User: The target is a hemimethylated DNA-binding domain-containing protein from Tylenchina.

Target sequence: MFSINKFNNFTASNTPRDPRPPHIKFRVGDIVYHKLNKYRGVIIGWDTQANAPEFWLSKVRGSKKERDDTGPNYAVLIDTRFRAVPQLGYVMEKNIERVEETSKIYHPLVNKYFERYNPVDATYIPRPYLRQVYPND

Starting binder sequence: EEEEAADLELAQTLVRLVKRFLARGDIPERRKLRIARFNLGLFVGLFPDGSPAARALIAERRAVSRRLQ

Computed backbone of the complex, before any changes:
């Protein structure tokens, strides 16, 4: 396979992320709110710091402050009820927060990553392959 | 094989939704095309290289790119 290492961007990983770093605030399956762009979404992965292709960084992270951020970044399925096209977000931890309203997230990719929604905890349960990457989430 | 078929169906759904977005009349044509191209590029990366799903998304992204020229 020619591009196997390209799967290591945007929270992709060939190896389990174990142990879980204590400074990572959110977990795969958490429902979060993006404070600046005003949307809800579900986390499908994290990086301890931004790991994205240069073309994405130059287009999306234009300011030096954004590019110099060394905090955790998260891949997020953005609820499609508020977007004209299905979107993925790759967002800095400082821009997201857990919210009290945790109703389900509508996105065509939800069933690719999650086997079910747990309404008691208001969280999504990752499928086994995703749990293998995030075994302590 | 079952995973590839499910991935392809999902990729086709994403293409359909992008085409629906591009059919909107309330957003400038070049703006829609740029948004579509960018999101299709991200979607390709969600599937294995060379897979039918990835190829379907690449084909749509290429078509969008041609309309931007």

All structures and outcomes here are computed predictions, not measurements, and real binding may differ.

What happens when the binder takes p.Leu17Ser, p.Asn39Tyr and p.Leu42Phe together?

Reply: This candidate ranks far worse than the start, which remains the current lead. Binder Leu17 originally rests on target Pro86 and Pro108, Leu42 meets target Phe10, and Asn39 only grazes the surface. Serine may strip away useful nonpolar packing, or the new rings may crowd the interface, but the candidate has no reliable pose to show which.

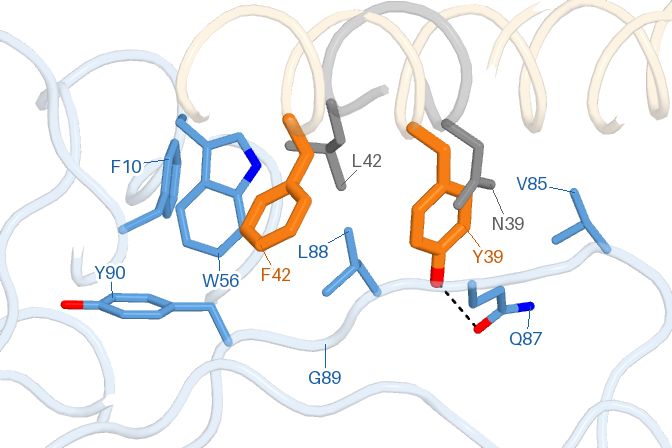
Binder edits p.Leu42Phe and p.Asn39Tyr, with old side chains gray and new ones orange, beside target residues in blue, including Phe10, Val85 and Gln87. Each close-up shows one of several predicted models, with close polar atoms joined by dashes; the description keeps to bonds found in a majority of the models.

User: What does p.Phe47Asn do?

Reply: It is predicted to weaken binding. Phe47, in a binder loop, lies against target Lys112, and with asparagine there the binder cannot be placed with confidence. A small amide is probably a poor substitute for a ring that can cover lysine's hydrocarbon stem.

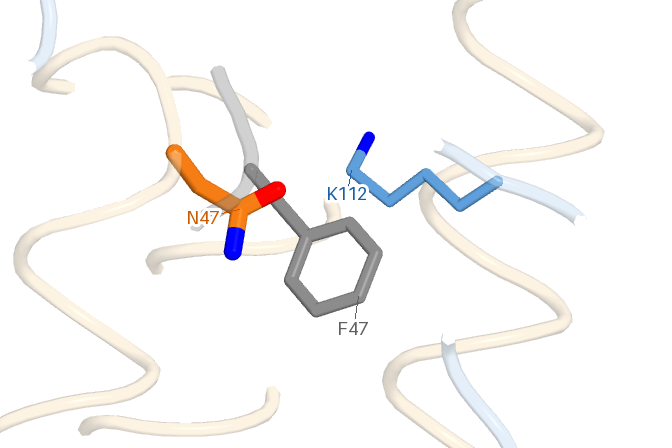
Binder edit p.Phe47Asn beside target Lys112.

User: How about p.Asp7Phe with p.Leu10Ile?

Reply: The pair ranks worse. In the binder's first helix, Asp7 forms a salt bridge with target Lys112, while Leu10 sits against target Pro108, Leu109 and Lys112. Phenylalanine cannot keep that charge pairing, though with an uncertain pose this candidate alone cannot separate the edits.

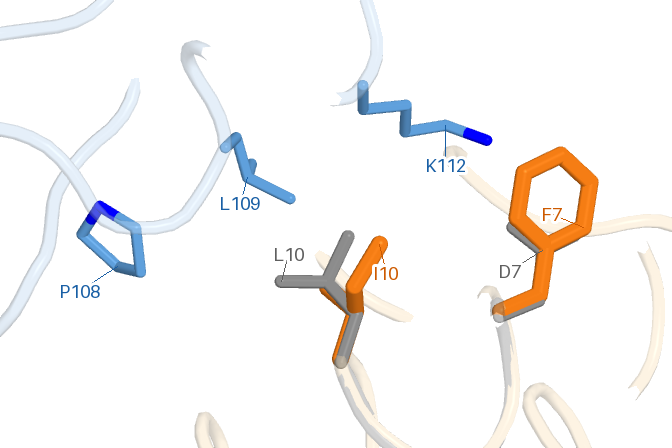
Binder edits p.Leu10Ile and p.Asp7Phe, overlaid on the earlier pose, with target Pro108, Leu109 and Lys112.

User: And p.Leu10Ile by itself?

Reply: It ranks far better and becomes the current lead. Isoleucine touches the same target residues as leucine, but new contacts appear along the helix: binder Thr13, Leu14 and Val18 reach target Pro108, Leu109 and Pro86, respectively. Branching closer to the backbone may seat the helix more snugly. The comparison also points to p.Asp7Phe as the harmful half of the previous pair.

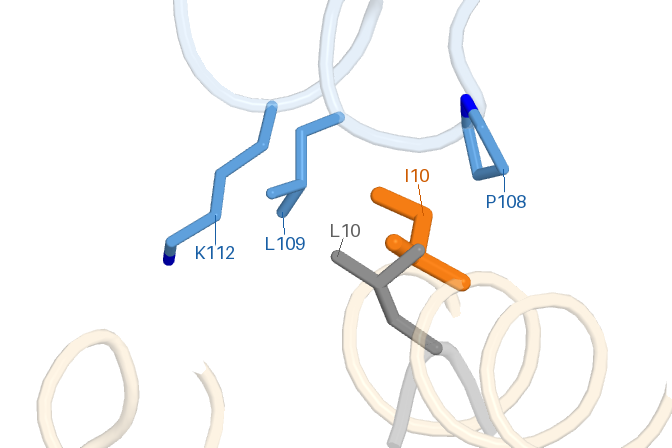
Binder edit p.Leu10Ile among target Pro108, Leu109 and Lys112.

User: On that background, what comes of p.Ile10Gln, p.Phe21Ser and p.Leu46Arg?

Reply: Together they are predicted to be harmful. Binder Gln10 keeps target Lys112 but loses Pro108 and Leu109, and binder Ser21 keeps target Val85 but loses Ala84. Binder Arg46 trades packing on target Leu109 for hydrogen bonds with target Phe10, Thr11 and Lys112. Those bonds apparently do not repay the lost nonpolar contact.

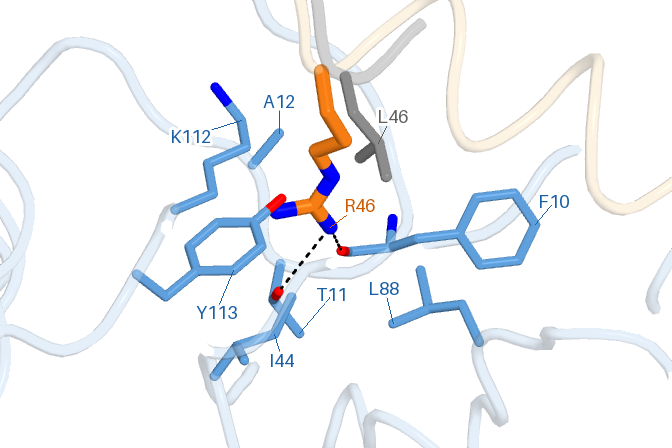
Binder edit p.Leu46Arg with target residues including Phe10, Thr11 and Lys112.

User: What about p.Phe21Tyr, p.Asn39His and p.Leu46Gln?

Reply: This set is predicted to be harmless but no better, so the current lead stays. Binder Tyr21 covers target Ala84 and Val85 as phenylalanine does, and binder His39 settles against target Val85 and Gln87. Binder Gln46 retains target Leu109, adds Phe7 and Leu88, and hydrogen bonds to Tyr113. Extra contacts need not bring a gain, perhaps because polar groups must shed water to make them.

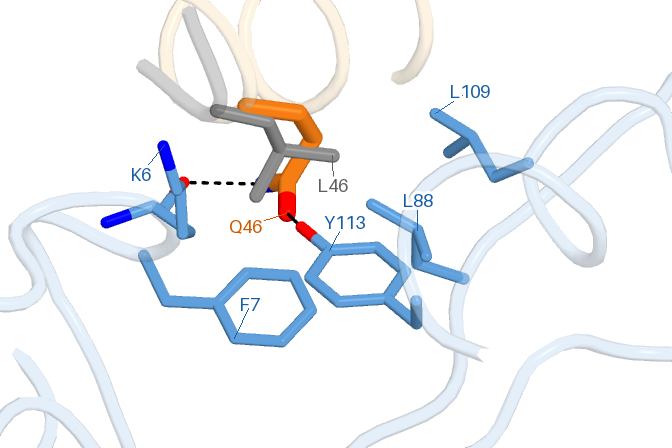
Binder edit p.Leu46Gln near target Phe7, Leu88, Leu109 and Tyr113.

User: How does p.Leu14Pro fare?

Reply: It is predicted to weaken binding greatly. Binder Leu14 spans target Pro86, Pro108 and Leu109, whereas the proline candidate has no dependable pose. Proline lacks the backbone hydrogen a helix relies on, so it probably distorts the first helix as well as removing leucine's packing.

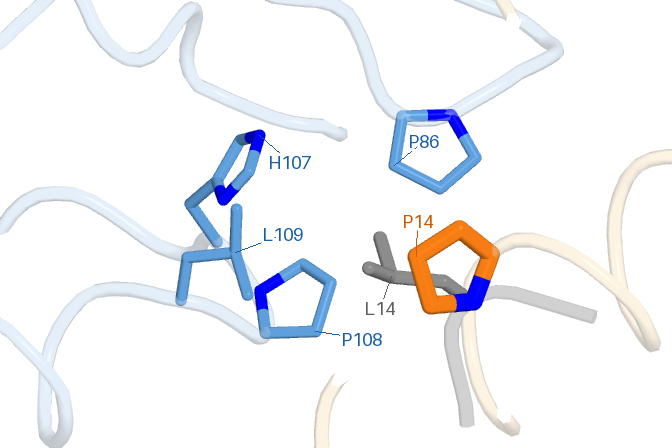
Binder edit p.Leu14Pro facing target Pro86, His107, Pro108 and Leu109.

User: Suppose the edits are p.Phe43Leu, p.Gly45Gln and p.Leu46Asn.

Reply: The ranking is about the same, and they are not kept. All lie in the binder's second helix. Leu43 holds target Pro86 but gives up Gln87 and Leu109. Binder Gln45, where glycine makes almost no contact, hydrogen bonds to target Asn8 and Asn9, while binder Asn46 stays on target Leu109 and bonds to Phe7 and Tyr113. The polar gains and packing losses may cancel.

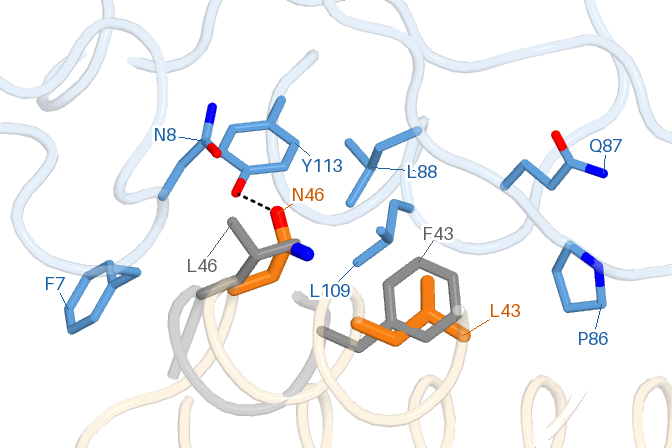
Binder edits p.Leu46Asn and p.Phe43Leu with target residues including Phe7, Pro86, Leu109 and Tyr113.

User: What is expected from p.Ile10Asp plus p.Phe38Gln?

Reply: This candidate ranks far worse. Binder Asp10 retains only target Leu109, and binder Thr13, Val18 and Arg24 lose contacts too. Binder Phe38 lies against target Trp56 and Lys59, whereas glutamine merely brushes Trp56 and Val60. Both edits put polar groups against largely nonpolar surfaces, so either could be responsible.

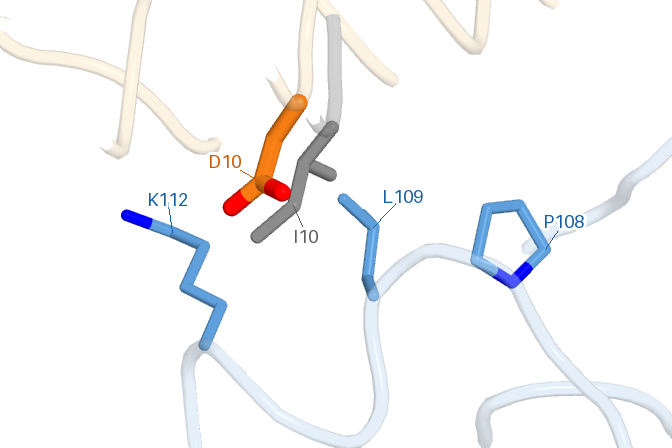
Binder edit p.Ile10Asp beside target Pro108, Leu109 and Lys112.

User: And p.Gly45Gln alone?

Reply: Predicted binding is essentially unchanged, and the current lead stands. Binder Gly45 hardly reaches target Asn5, while glutamine leans on target Phe7. This looks like a peripheral position with room for a side chain but little to gain from this one.

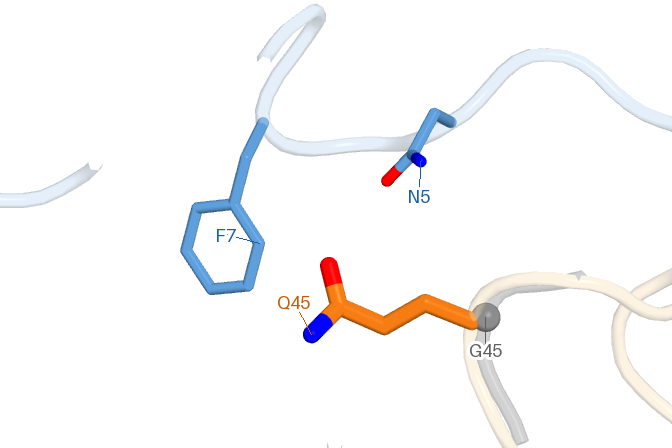
Binder edit p.Gly45Gln near target Asn5 and Phe7.

User: What does p.Phe47Tyr change?

Reply: It is predicted to be harmless, ranking about level, and is not carried forward. In the current lead, binder Phe47 touches target Leu109 and Lys112. Tyrosine keeps Lys112, and binder Ile10 picks up target Asn111. Set beside the asparagine result, this suggests that the ring matters and an added hydroxyl is tolerated.

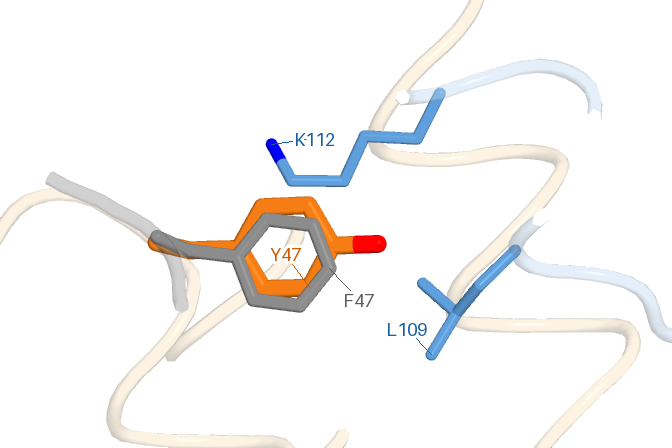
Binder edit p.Phe47Tyr with target Leu109 and Lys112.

User: How do p.Leu17Phe, p.Arg24Ile and p.Gly45Asn compare?

Reply: They rank worse than the current lead. Binder Phe17 keeps target Pro86 and Pro108 and adds Thr80, and binder Asn45 engages target Lys6 and Phe7. However, Ile24 in the binder's loop largely loses arginine's contact with target Ala84, and binder Ile10 comes off target Pro108. The bulkier ring may lift the helix, though its effect is not isolated.

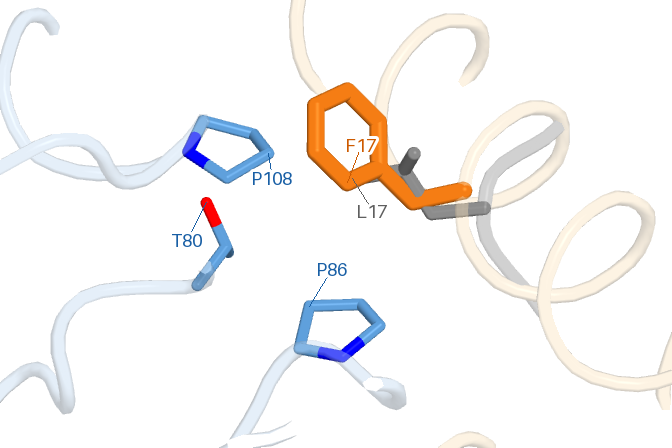
Binder edit p.Leu17Phe beside target Thr80, Pro86 and Pro108.

User: What about p.Phe21Tyr with p.Leu42Ile?

Reply: The pair is predicted to strengthen binding, and both edits join Ile10 in the current lead. Binder Tyr21 stays on target Ala84 and Val85, binder position 42 switches from target Phe10 to Leu88, and binder Ile35 gains target Val85. Isoleucine may fit well against the strand bearing Leu88, but neither edit appears alone, so the credit stays with the pair.

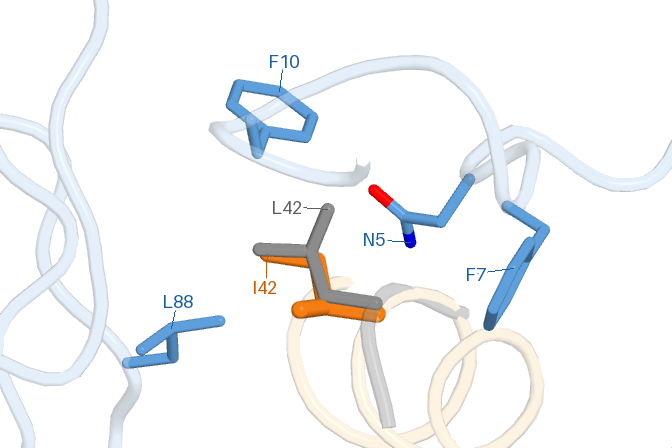
Binder edit p.Leu42Ile with target Asn5, Phe7, Phe10 and Leu88.

User: What follows from p.Ile10Met, p.Leu14Phe and p.Phe38Tyr?

Reply: They are predicted to be very harmful. The binder shifts: Met10 leaves target Pro108 and Leu109 for Tyr113 and Tyr129 while still touching Lys112, and binder Phe14 keeps only target Leu109. Binder Tyr38 remains on target Trp56, and binder Glu9 replaces Asp7 in the salt bridge to target Lys112. The longer or bulkier side chains plausibly push the first helix out of its seat.

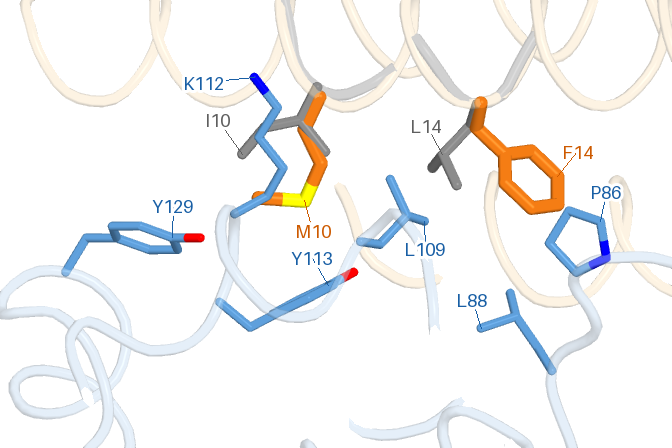
Binder edits p.Ile10Met and p.Leu14Phe, with the old binder overlaid on the new pose, near target Leu109, Lys112, Tyr113 and Tyr129.

User: How does p.Ile10Glu do?

Reply: It ranks worse. Glutamate still touches target Lys112 but gives up Pro108 and Leu109, and binder Leu46 and Phe47 also lose target Leu109. Despite the positive charge nearby, this position seems to need nonpolar bulk more than an acid.

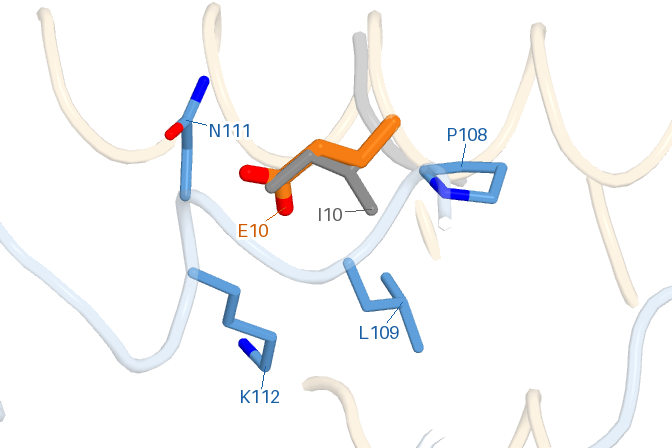
Binder edit p.Ile10Glu among target Pro108, Leu109, Asn111 and Lys112.

User: And p.Leu17Asn?

Reply: Weaker binding is predicted. Binder Leu17 bridges target Pro86 and Pro108, while asparagine reaches only Pro86. Binder Ile10 and Val18 lose their proline contacts as well. Proline rings present a hydrocarbon surface, which a small polar amide probably covers poorly.

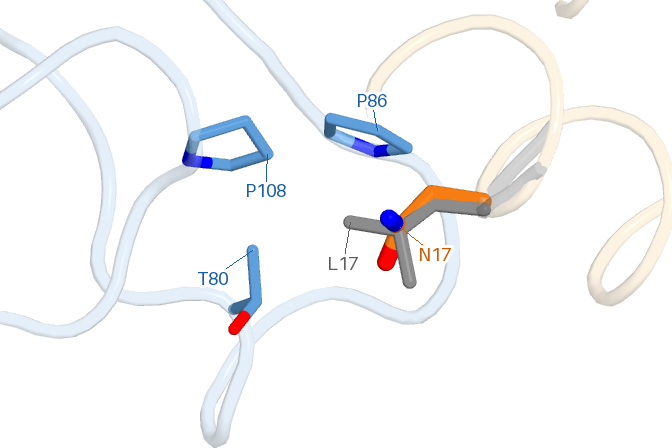
Binder edit p.Leu17Asn near target Thr80, Pro86 and Pro108.

User: What happens with p.Glu1Ser, p.Ile35Ser and p.Phe43Leu?

Reply: The combination is predicted to be helpful and becomes the current lead. Binder position 1 has no lasting target contact either way, and Ser35 nearly lets go of target Val85. Binder Leu43 keeps target Gln87 but loses Pro86 and Leu109. Elsewhere, binder Asn39 gains target Val85, while binder Arg24 and Leu46 lose target Ala84 and Leu109, respectively. These changes, mostly losses, do not explain the improvement.

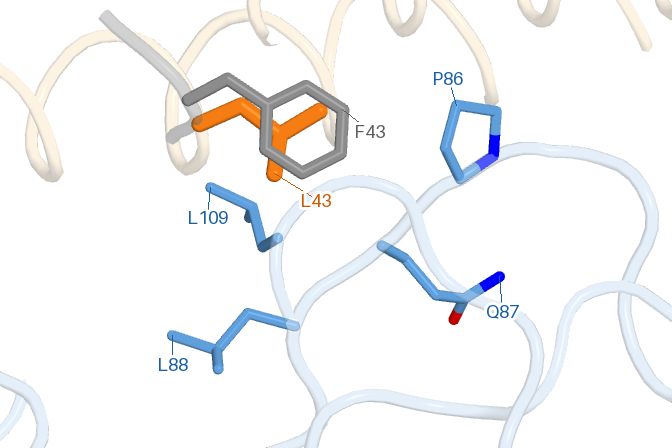
Binder edit p.Phe43Leu with target Pro86, Gln87, Leu88 and Leu109.

User: Which candidate is best overall?

Reply: That one, which ranks far better than the start and has a confidently predicted interface. It carries p.Glu1Ser, p.Leu10Ile, p.Phe21Tyr, p.Ile35Ser, p.Leu42Ile and p.Phe43Leu.

Its sequence: SEEEAADLEIAQTLVRLVKRYLARGDIPERRKLRSARFNLGILVGLFPDGSPAARALIAERRAVSRRLQ

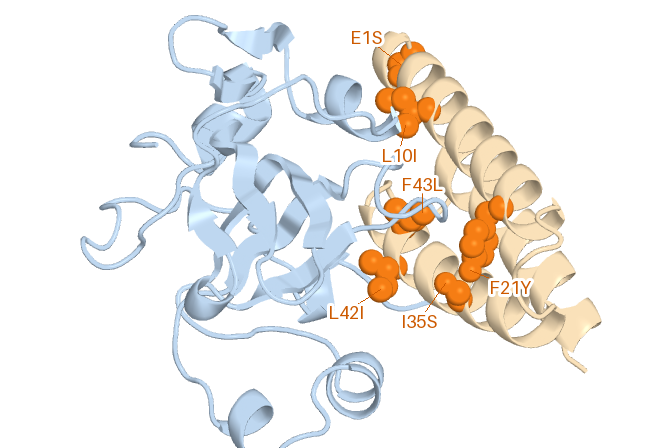
The whole final complex, with the target pale blue, the binder pale orange and side chains that differ from the start as orange spheres.

User: What does this target want from a binder?

Reply: The predictions favor a first helix that lays aliphatic side chains across target Pro86, Pro108 and Leu109. Isoleucine at binder position 10 is the clearest preference, supported by Leu14 and Leu17, with Thr13 and Val18 alongside. Target Lys112 is best met by an acid at binder position 7 and an aromatic ring at 47.

The best candidate also sets rings at binder positions 21 and 38, the former on target Ala84 and Val85, the latter on target Trp56, Lys59 and Val60. Binder Ile42 and Leu43 cover target Leu88 and Gln87, although the evidence for all these positions comes from combined edits. Binder positions 45 and 46 can accept polar amides, without a predicted gain.

The predictions argue against proline within the first helix, polar or charged residues at 10 and 17, and giving up the acid at 7 or the ring at 47. More tentatively, they disfavor longer or bulkier side chains at 10, 14 and 17. Overall, they reward a close nonpolar fit more than additional hydrogen bonds.